# Side-chain replacements in a minibinder against a DUF1330 protein

The binder covers a mixed surface on a DUF1330 domain-containing protein from Rhodobacterales. A helical stretch presents a proline, a leucine and several charged side chains. Beside it, strands and loops offer valines, a run of small residues and an aspartate.

Target sequence: MIYAYAKLTVTNPEALAAYRDKAGEALARHGGKVEQASGAALAIDGTPDMPDVAAILSFPDKDSALGWINDPSLADIHALRRNAGGSDIVLLT

Starting binder, 84 residues: SLSPAEKEAFAAAARETARRSVEKVGIPGAITENELRWDLQFIIMLLRKIGDLEMAQALLRDVERAGSFEEAARIIRRYHRRLQ

Structure prediction before any mutation:
Amino acid sequence: MIYAYAKLTVTNPEALAAYRDKAGEALARHGGKVEQASGAALAIDGTPDMPDVAAILSFPDKDSALGWINDPSLADIHALRRNAGGSDIVLLT
Amino acid sequence: SLSPAEKEAFAAAARETARRSVEKVGIPGAITENELRWDLQFIIMLLRKIGDLEMAQALLRDVERAGSFEEAARIIRRYHRRLQ
Repeated sequence: MIYAYAKLTVTNPEALAAYRDKAGEALARHGGKVEQASGAALAIDGTPDMPDVAAILSFPDKDSALGWINDPSLADIHALRRNAGGSDIVLLT
Repeated sequence: SLSPAEKEAFAAAARETARRSVEKVGIPGAITENELRWDLQFIIMLLRKIGDLEMAQALLRDVERAGSFEEAARIIRRYHRRLQ
């Protein structure tokens, strides 16, 4: 089991809503899951660049996570997430 | 800060997210507890973006105390009504 941190910023709430409807199934095609999400993340140390929405993702392994982000059948879904504002995802290898 | 039109877009997204979640809660198997909790977190974010920090904080407290699908479902129904 491997984890990722996703930081989203939102300028287009309609794109966010469309992505949210599709994200769970898209992750599940690669064994991925949203373990936790927050719309009100709290900075507890330093001065981080704060998300509008933050999530912890899980995948069975690194290849599953890379398969998810690089799957051409999911390209439109990844575009919805990116077009909602900003999307930065770090895999914890 | 957001313009009135931008605030309305975020508010409309909050109402629509709540409406769709309540619909799915009423259909067995259509939404999981985790998916419902994600909807609630998206609504919290949308409320914060429009500056309704009082409602955002109230919703966050309710979600933090919710220990089951049924409690989360009661919360989404309540806030769907409040967002009208």

All structures and outcomes here come from computational prediction, and real binding may differ.

At the start, F10 and A13 on the binder's first helix lie against target P13. The second helix supplies most other contacts, including salt bridges from binder D39 to target R20 and from binder K49 to target D52. Each round modifies the running best and is judged against it.

## Round 1: I to E at position 44

Replacing I with E at position 44, in the second helix, is expected to reduce affinity. The isoleucine rests against target G39, whereas glutamate only grazes G39 and A40. This small loop offers no positive side chain, so a carboxylate may lose water there without compensation. The starting design stays.

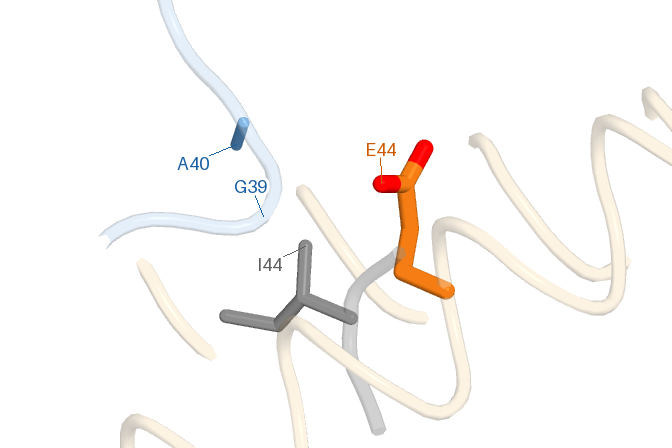
I to E at position 44, with the old side chain gray, the new one orange and target G39 and A40 blue. Only one of the repeated predictions is pictured each time, with dashes for its possible hydrogen bonds; a bond that most other predictions lack is treated as absent in the text.

## Round 2: F to G at position 42

F to G at position 42 leaves predicted affinity about the same. The ring reaches from the second helix to target L16, R20 and V53, while glycine hardly meets R20. Binder T17 gains a hydrogen bond to that arginine, but the contacts do not fully explain why losing the ring is tolerated. F42 is retained.

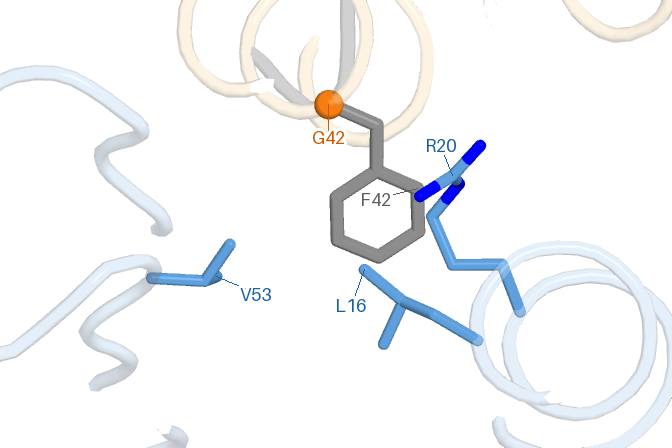
F to G at position 42, beside target L16, R20 and V53.

## Round 3: K to W at position 49

K to W at position 49 is predicted to weaken binding greatly. Lysine touches target V10, hydrogen bonds to its backbone and forms a salt bridge with D52. Tryptophan contacts and hydrogen bonds to D52, but loses V10 and the charge pairing. A flexible, positive side chain appears to suit this site better, and lysine stays.

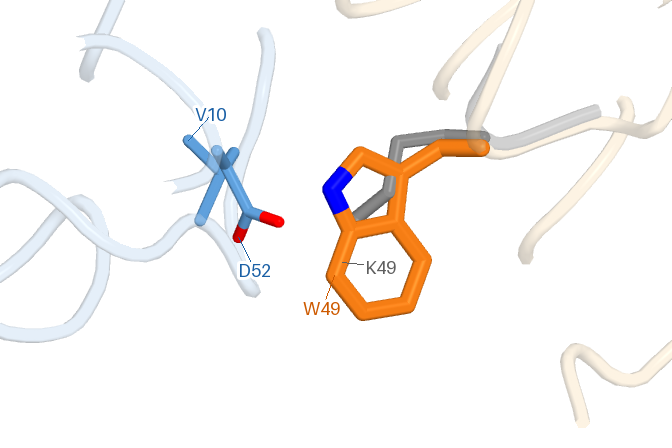
K to W at position 49, with target V10 and D52.

## Round 4: D to E at position 39 and R to V at position 48

Combining D to E at position 39 with R to V at position 48 gives a much poorer predicted binder. Glutamate keeps the salt bridge to target R20, but valine loses arginine's contact with target A40. The binder shifts, bringing its first helix to A40 and drawing F10 away from target V10, T11 and P13. Either replacement could be responsible, and neither is kept.

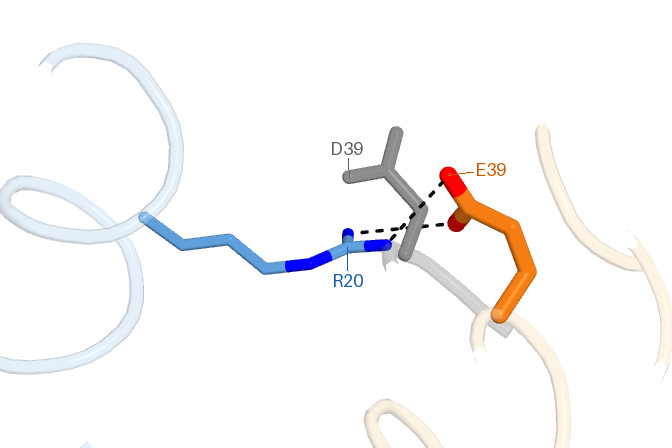
D to E at position 39, with target R20.

## Round 5: F to E at position 10 and I to V at position 44

Predicted affinity falls sharply with F to E at position 10 and I to V at position 44. Valine preserves the contact with target G39. Glutamate, however, only brushes target V10 and T11, where phenylalanine covers both along with P13. Placing a charge on this largely nonpolar patch is a plausible cause, though the pair does not isolate it. Both are dropped.

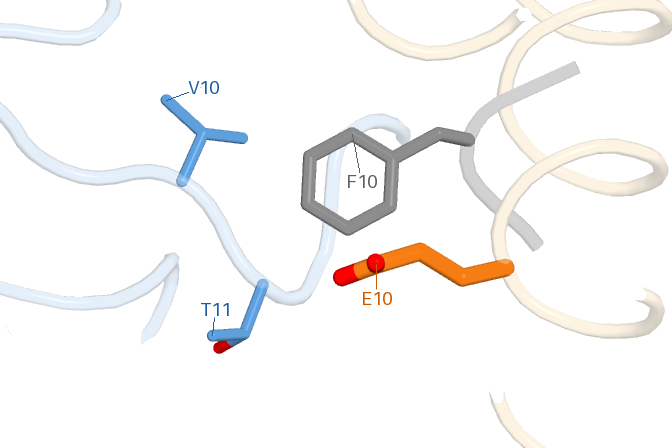
F to E at position 10 near target V10 and T11, with the old binder laid onto the new pose.

## Round 6: F to W at position 42 and K to Y at position 49

F to W at position 42, together with K to Y at position 49, is expected to hurt considerably. Tryptophan meets the same target residues as phenylalanine: L16, R20 and V53. Tyrosine preserves the hydrogen bond to the backbone of target V10 but cannot form a salt bridge with D52. As in round 3, the missing charge may matter, although the larger ring at position 42 could contribute. The running best is unchanged.

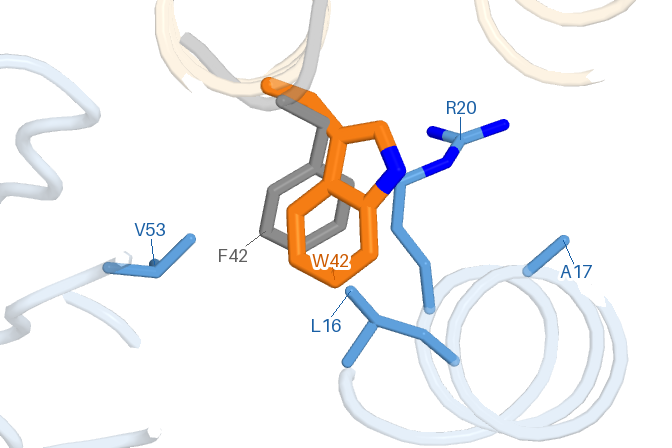
F to W at position 42, among target L16, A17, R20 and V53.

## Round 7: F to V at position 10

F to V at position 10 makes a poorer predicted binder. Of target V10, T11 and P13, the smaller side chain reaches only the proline, and binder A13 loses its own contact there. Nonpolar character alone seems insufficient without the reach of the ring, so F10 remains.

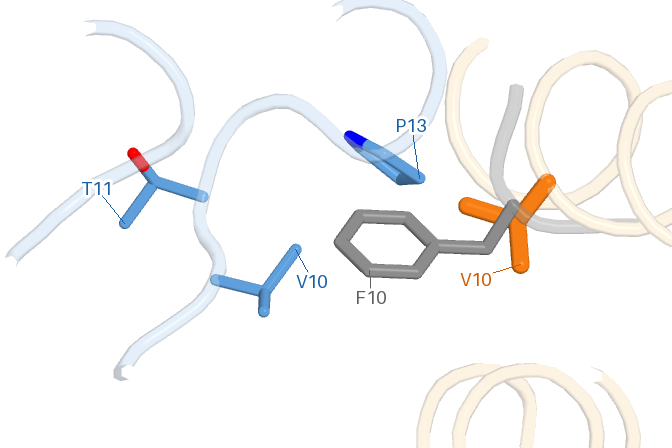
F to V at position 10, facing target V10, T11 and P13.

## Round 8: I to V at position 76

I to V at position 76 is expected to enhance affinity. Neither residue makes lasting contact with the target from this site in the fourth helix. Elsewhere, binder F42 gains target A17, and binder D39 fits less closely against target R20. Removing one carbon may adjust how the helices settle together, but the contacts give no clear explanation. This variant becomes the running best.

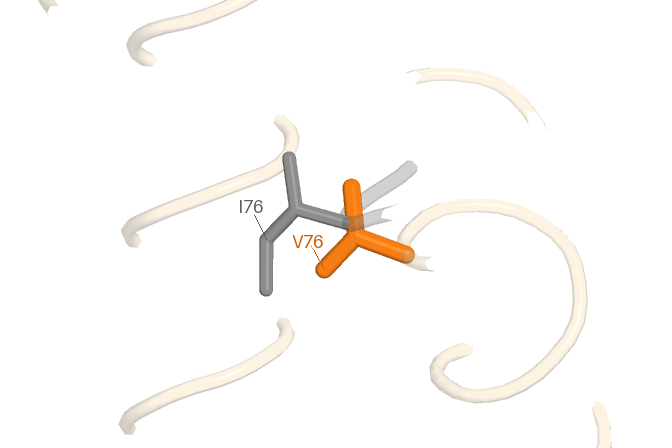
I to V at position 76, with no target residue near enough to draw.

## Round 9: F to R at position 10

With F to R at position 10, predicted affinity drops steeply. The variant cannot be placed reliably on the target, so its contacts are unknown. Charged, flexible arginine is probably a poor substitute for a ring lying across target V10, T11 and P13. The replacement is discarded.

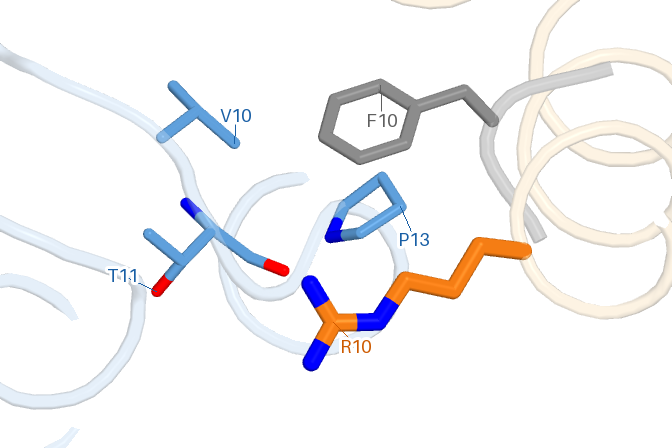
F to R at position 10 near target V10, T11 and P13, with the variant laid onto the earlier pose.

## Round 10: I to A at position 44 and R to H at position 48

I to A at position 44 and R to H at position 48 are together predicted to weaken binding substantially. In the running best, isoleucine skims target G39 and A40, and arginine lies against A40. Neither shorter side chain holds a contact, and binder Q41 loses its fit against target A37 and S38. Reaching this loop may require longer side chains. Neither replacement is carried forward.

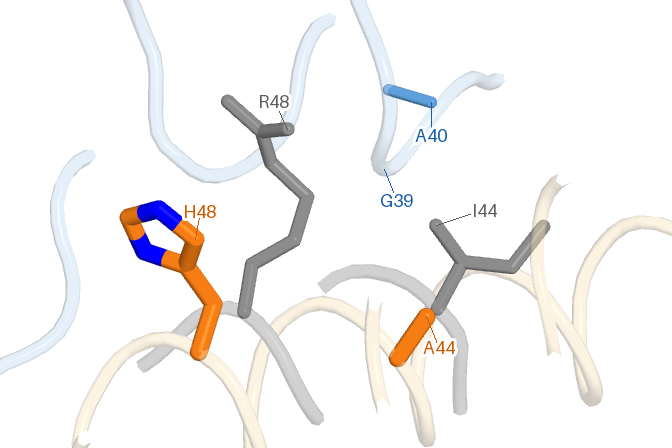
I to A at position 44 and R to H at position 48, by target G39 and A40.

## Round 11: W to Q at position 38

W to Q at position 38, in the second helix, yields a better predicted binder. Glutamine gives up tryptophan's contact with target A37 but keeps V34 and a backbone hydrogen bond with target R20. Nearby, binder N34 gains a hydrogen bond to the backbone of V34. The slimmer, polar side chain may let the helix settle against the strand. Q38 joins V76 in the running best.

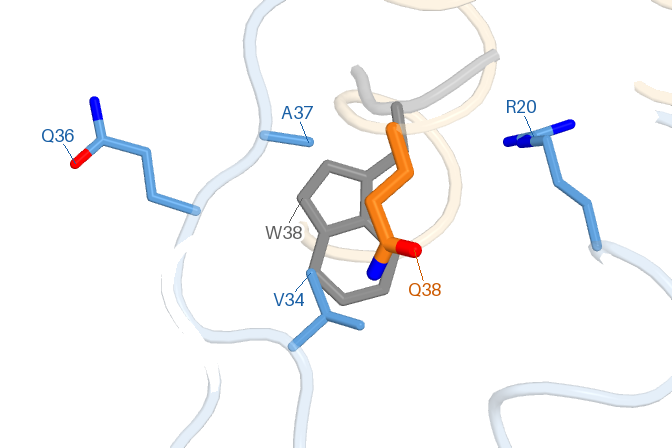
W to Q at position 38, with target R20, V34, Q36 and A37.

## Round 12: R to M at position 20

R to M at binder position 20 has little effect on predicted binding. The arginine, on the first helix, forms a salt bridge with target D21, which methionine scarcely reaches. Salt bridges exposed to water often contribute little, and this may be one of them. The arginine stays.

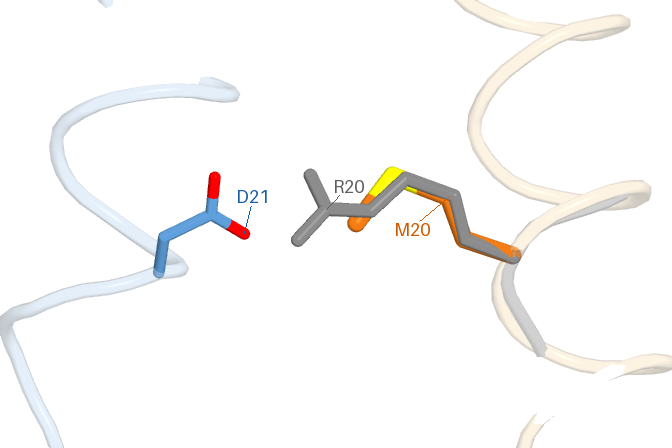
R to M at binder position 20, opposite target D21.

## Round 13: A to R at position 9 and N to Q at position 34

Predicted affinity holds roughly steady after A to R at position 9 and N to Q at position 34. Where alanine only grazes target P13, arginine lies against it, hydrogen bonds to N12 and forms a salt bridge with E14. Glutamine keeps asparagine's bond to the backbone of target V34. The added contacts may be worth little, or the replacements may offset each other. The pair is not adopted.

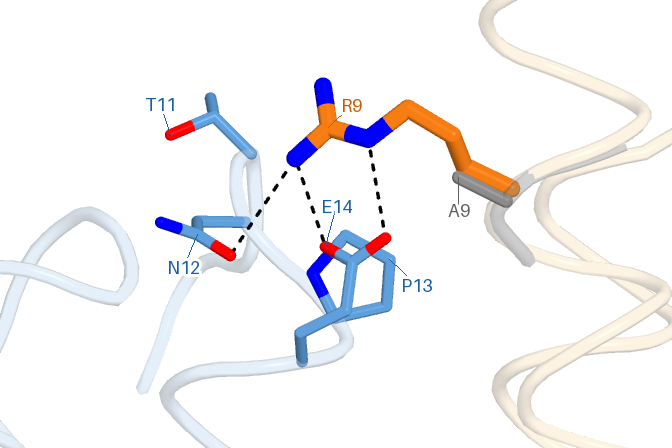
A to R at position 9, alongside target T11, N12, P13 and E14.

## Round 14: F to I at position 10 and K to Q at position 49

Pairing F to I at position 10 with K to Q at position 49 is expected to reduce affinity. Isoleucine, like valine earlier, retains target P13 but loses V10 and T11. Glutamine still hydrogen bonds to the backbone of target V10, without lysine's salt bridge to D52. Either loss could account for the result, and both replacements are set aside.

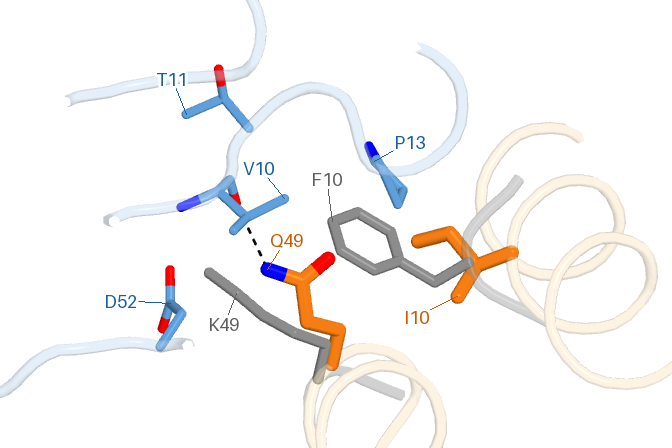
F to I at position 10 and K to Q at position 49, with target V10, T11, P13 and D52.

## Round 15: Q to E at position 38

Q to E at position 38 produces a far poorer predicted binder. Glutamate touches target A37 in place of V34 and loses the backbone hydrogen bond with target R20. Binder N34 and Q41 also lose their bonds to the target backbone. The two side chains are nearly the same size, which points to the new charge or the loss of the amide donor. Q38 stays.

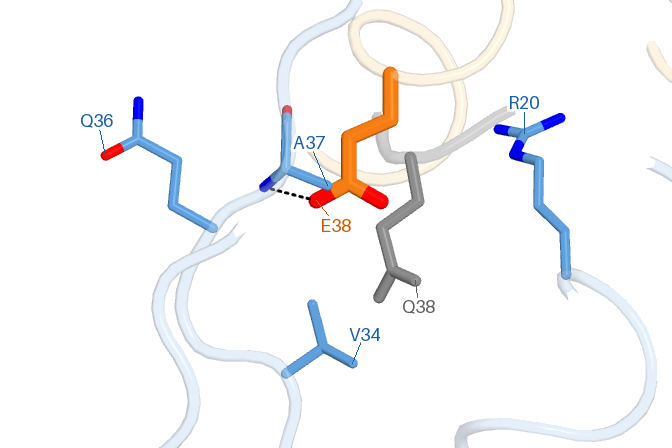
Q to E at position 38, near target R20, V34, Q36 and A37.

## Round 16: D to E at position 39

On its own, D to E at position 39 is expected to hurt severely. The salt bridge to target R20 survives, but binder N34 and Q38 lose their contacts with target V34, and binder R20 parts from target D21. Accommodating an extra methylene seems to disturb the surrounding interface, which may also help explain round 4. Aspartate is retained.

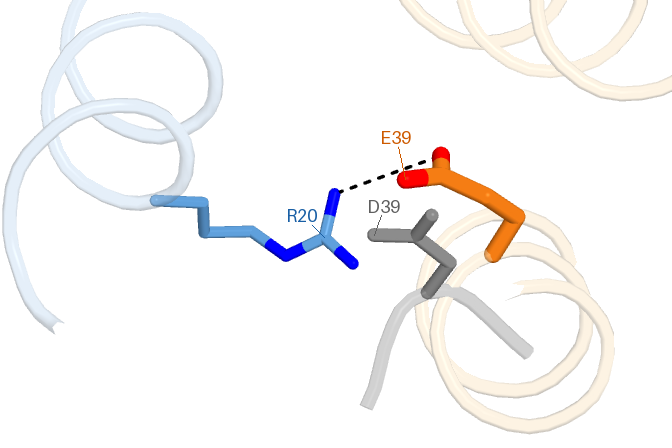
D to E at position 39, next to target R20.

## Round 17: A to R at position 9 and A to V at position 13

Predicted affinity rises with A to R at position 9 and A to V at position 13. Both alanines only brush target P13. Arginine again engages target N12, P13 and E14, while valine fits against P13 and E14. The neutral result in round 13 suggests that valine's added bulk matters, alone or with arginine, but neither replacement is tested singly. Both enter the running best.

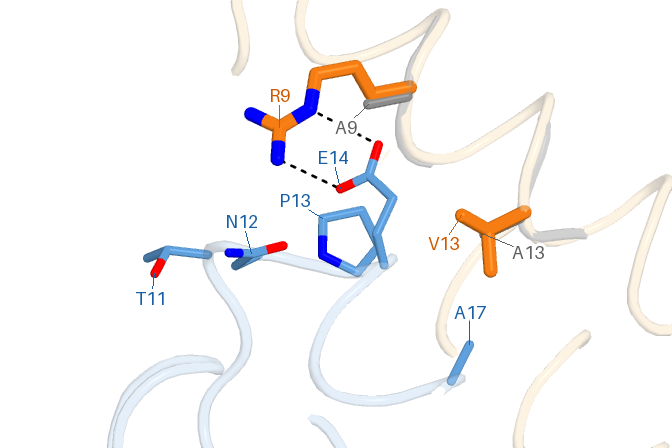
A to R at position 9 and A to V at position 13, with target T11, N12, P13, E14 and A17.

## Round 18: V to L at position 13 and F to Q at position 42

V to L at position 13 with F to Q at position 42 is predicted to weaken binding greatly. Beforehand, valine meets target P13 and E14, and phenylalanine meets L16, A17 and R20. The variant has no dependable modelled placement, so contacts cannot explain the result. Since glycine is tolerated at position 42 in round 2, crowding by leucine or a poorly accommodated amide seems likelier than loss of the ring alone. Neither is kept.

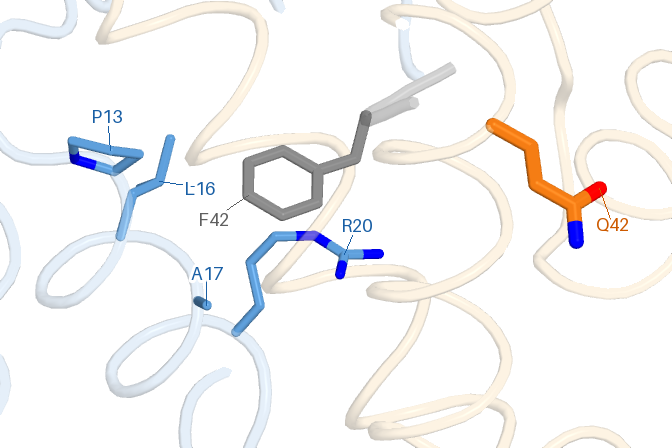
F to Q at position 42 near target P13, L16, A17 and R20, with the variant laid onto the earlier pose.

## Round 19: G to E at position 26

G to E at position 26 is expected to make no appreciable difference. Neither residue engages the target consistently from this part of the first helix, so the added charge probably sits in water. The running best keeps glycine.

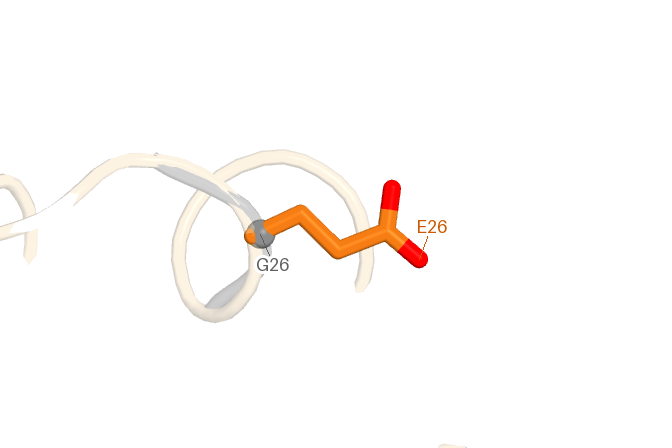
G to E at position 26, with no target residue close enough to show.

## The overall best design

The best design comes from round 17 and is a far better predicted binder than the start, with a confidently modelled interface. It carries A to R at position 9, A to V at position 13, W to Q at position 38 and I to V at position 76.

Final sequence: SLSPAEKERFAAVARETARRSVEKVGIPGAITENELRQDLQFIIMLLRKIGDLEMAQALLRDVERAGSFEEAARIVRRYHRRLQ

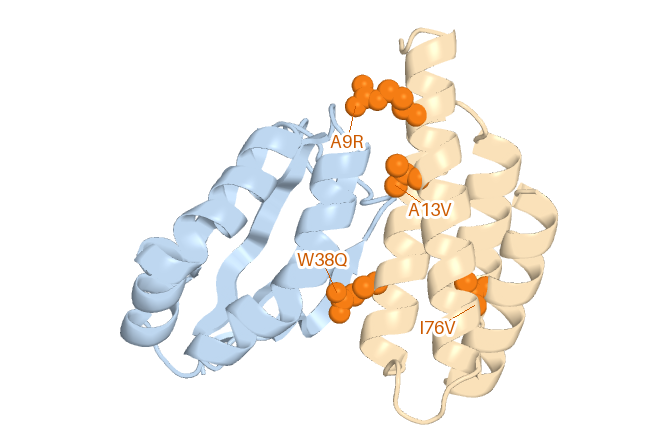
The whole final complex, with the target pale blue, the binder pale orange and side chains that differ from the start as orange spheres.

## What this target wants from a binder

On the binder's first helix, the predictions favor phenylalanine at position 10, spanning target V10, T11 and P13. Every variant with a smaller or charged residue there fares worse. Binder R9 and V13 are favored as a pair, adding nonpolar contact at target P13 and a positive partner for E14.

On the second helix, they favor neutral glutamine at position 38 beside target V34, short aspartate at position 39 opposite target R20, and lysine at position 49 linking target D52 with the V10 backbone. Binder I44 and R48 appear to supply the reach needed for target G39 and A40. Binder Q41 and M45 also line the interface but are untested. Away from the target, valine is preferred to isoleucine at position 76.

The predictions argue against glutamate at positions 38, 39 and 44, aromatic residues at position 49, and shortening positions 44 and 48 together. Binder F42 and R20 seem less essential than their contacts suggest, since glycine and methionine, respectively, can replace them with little change in predicted affinity.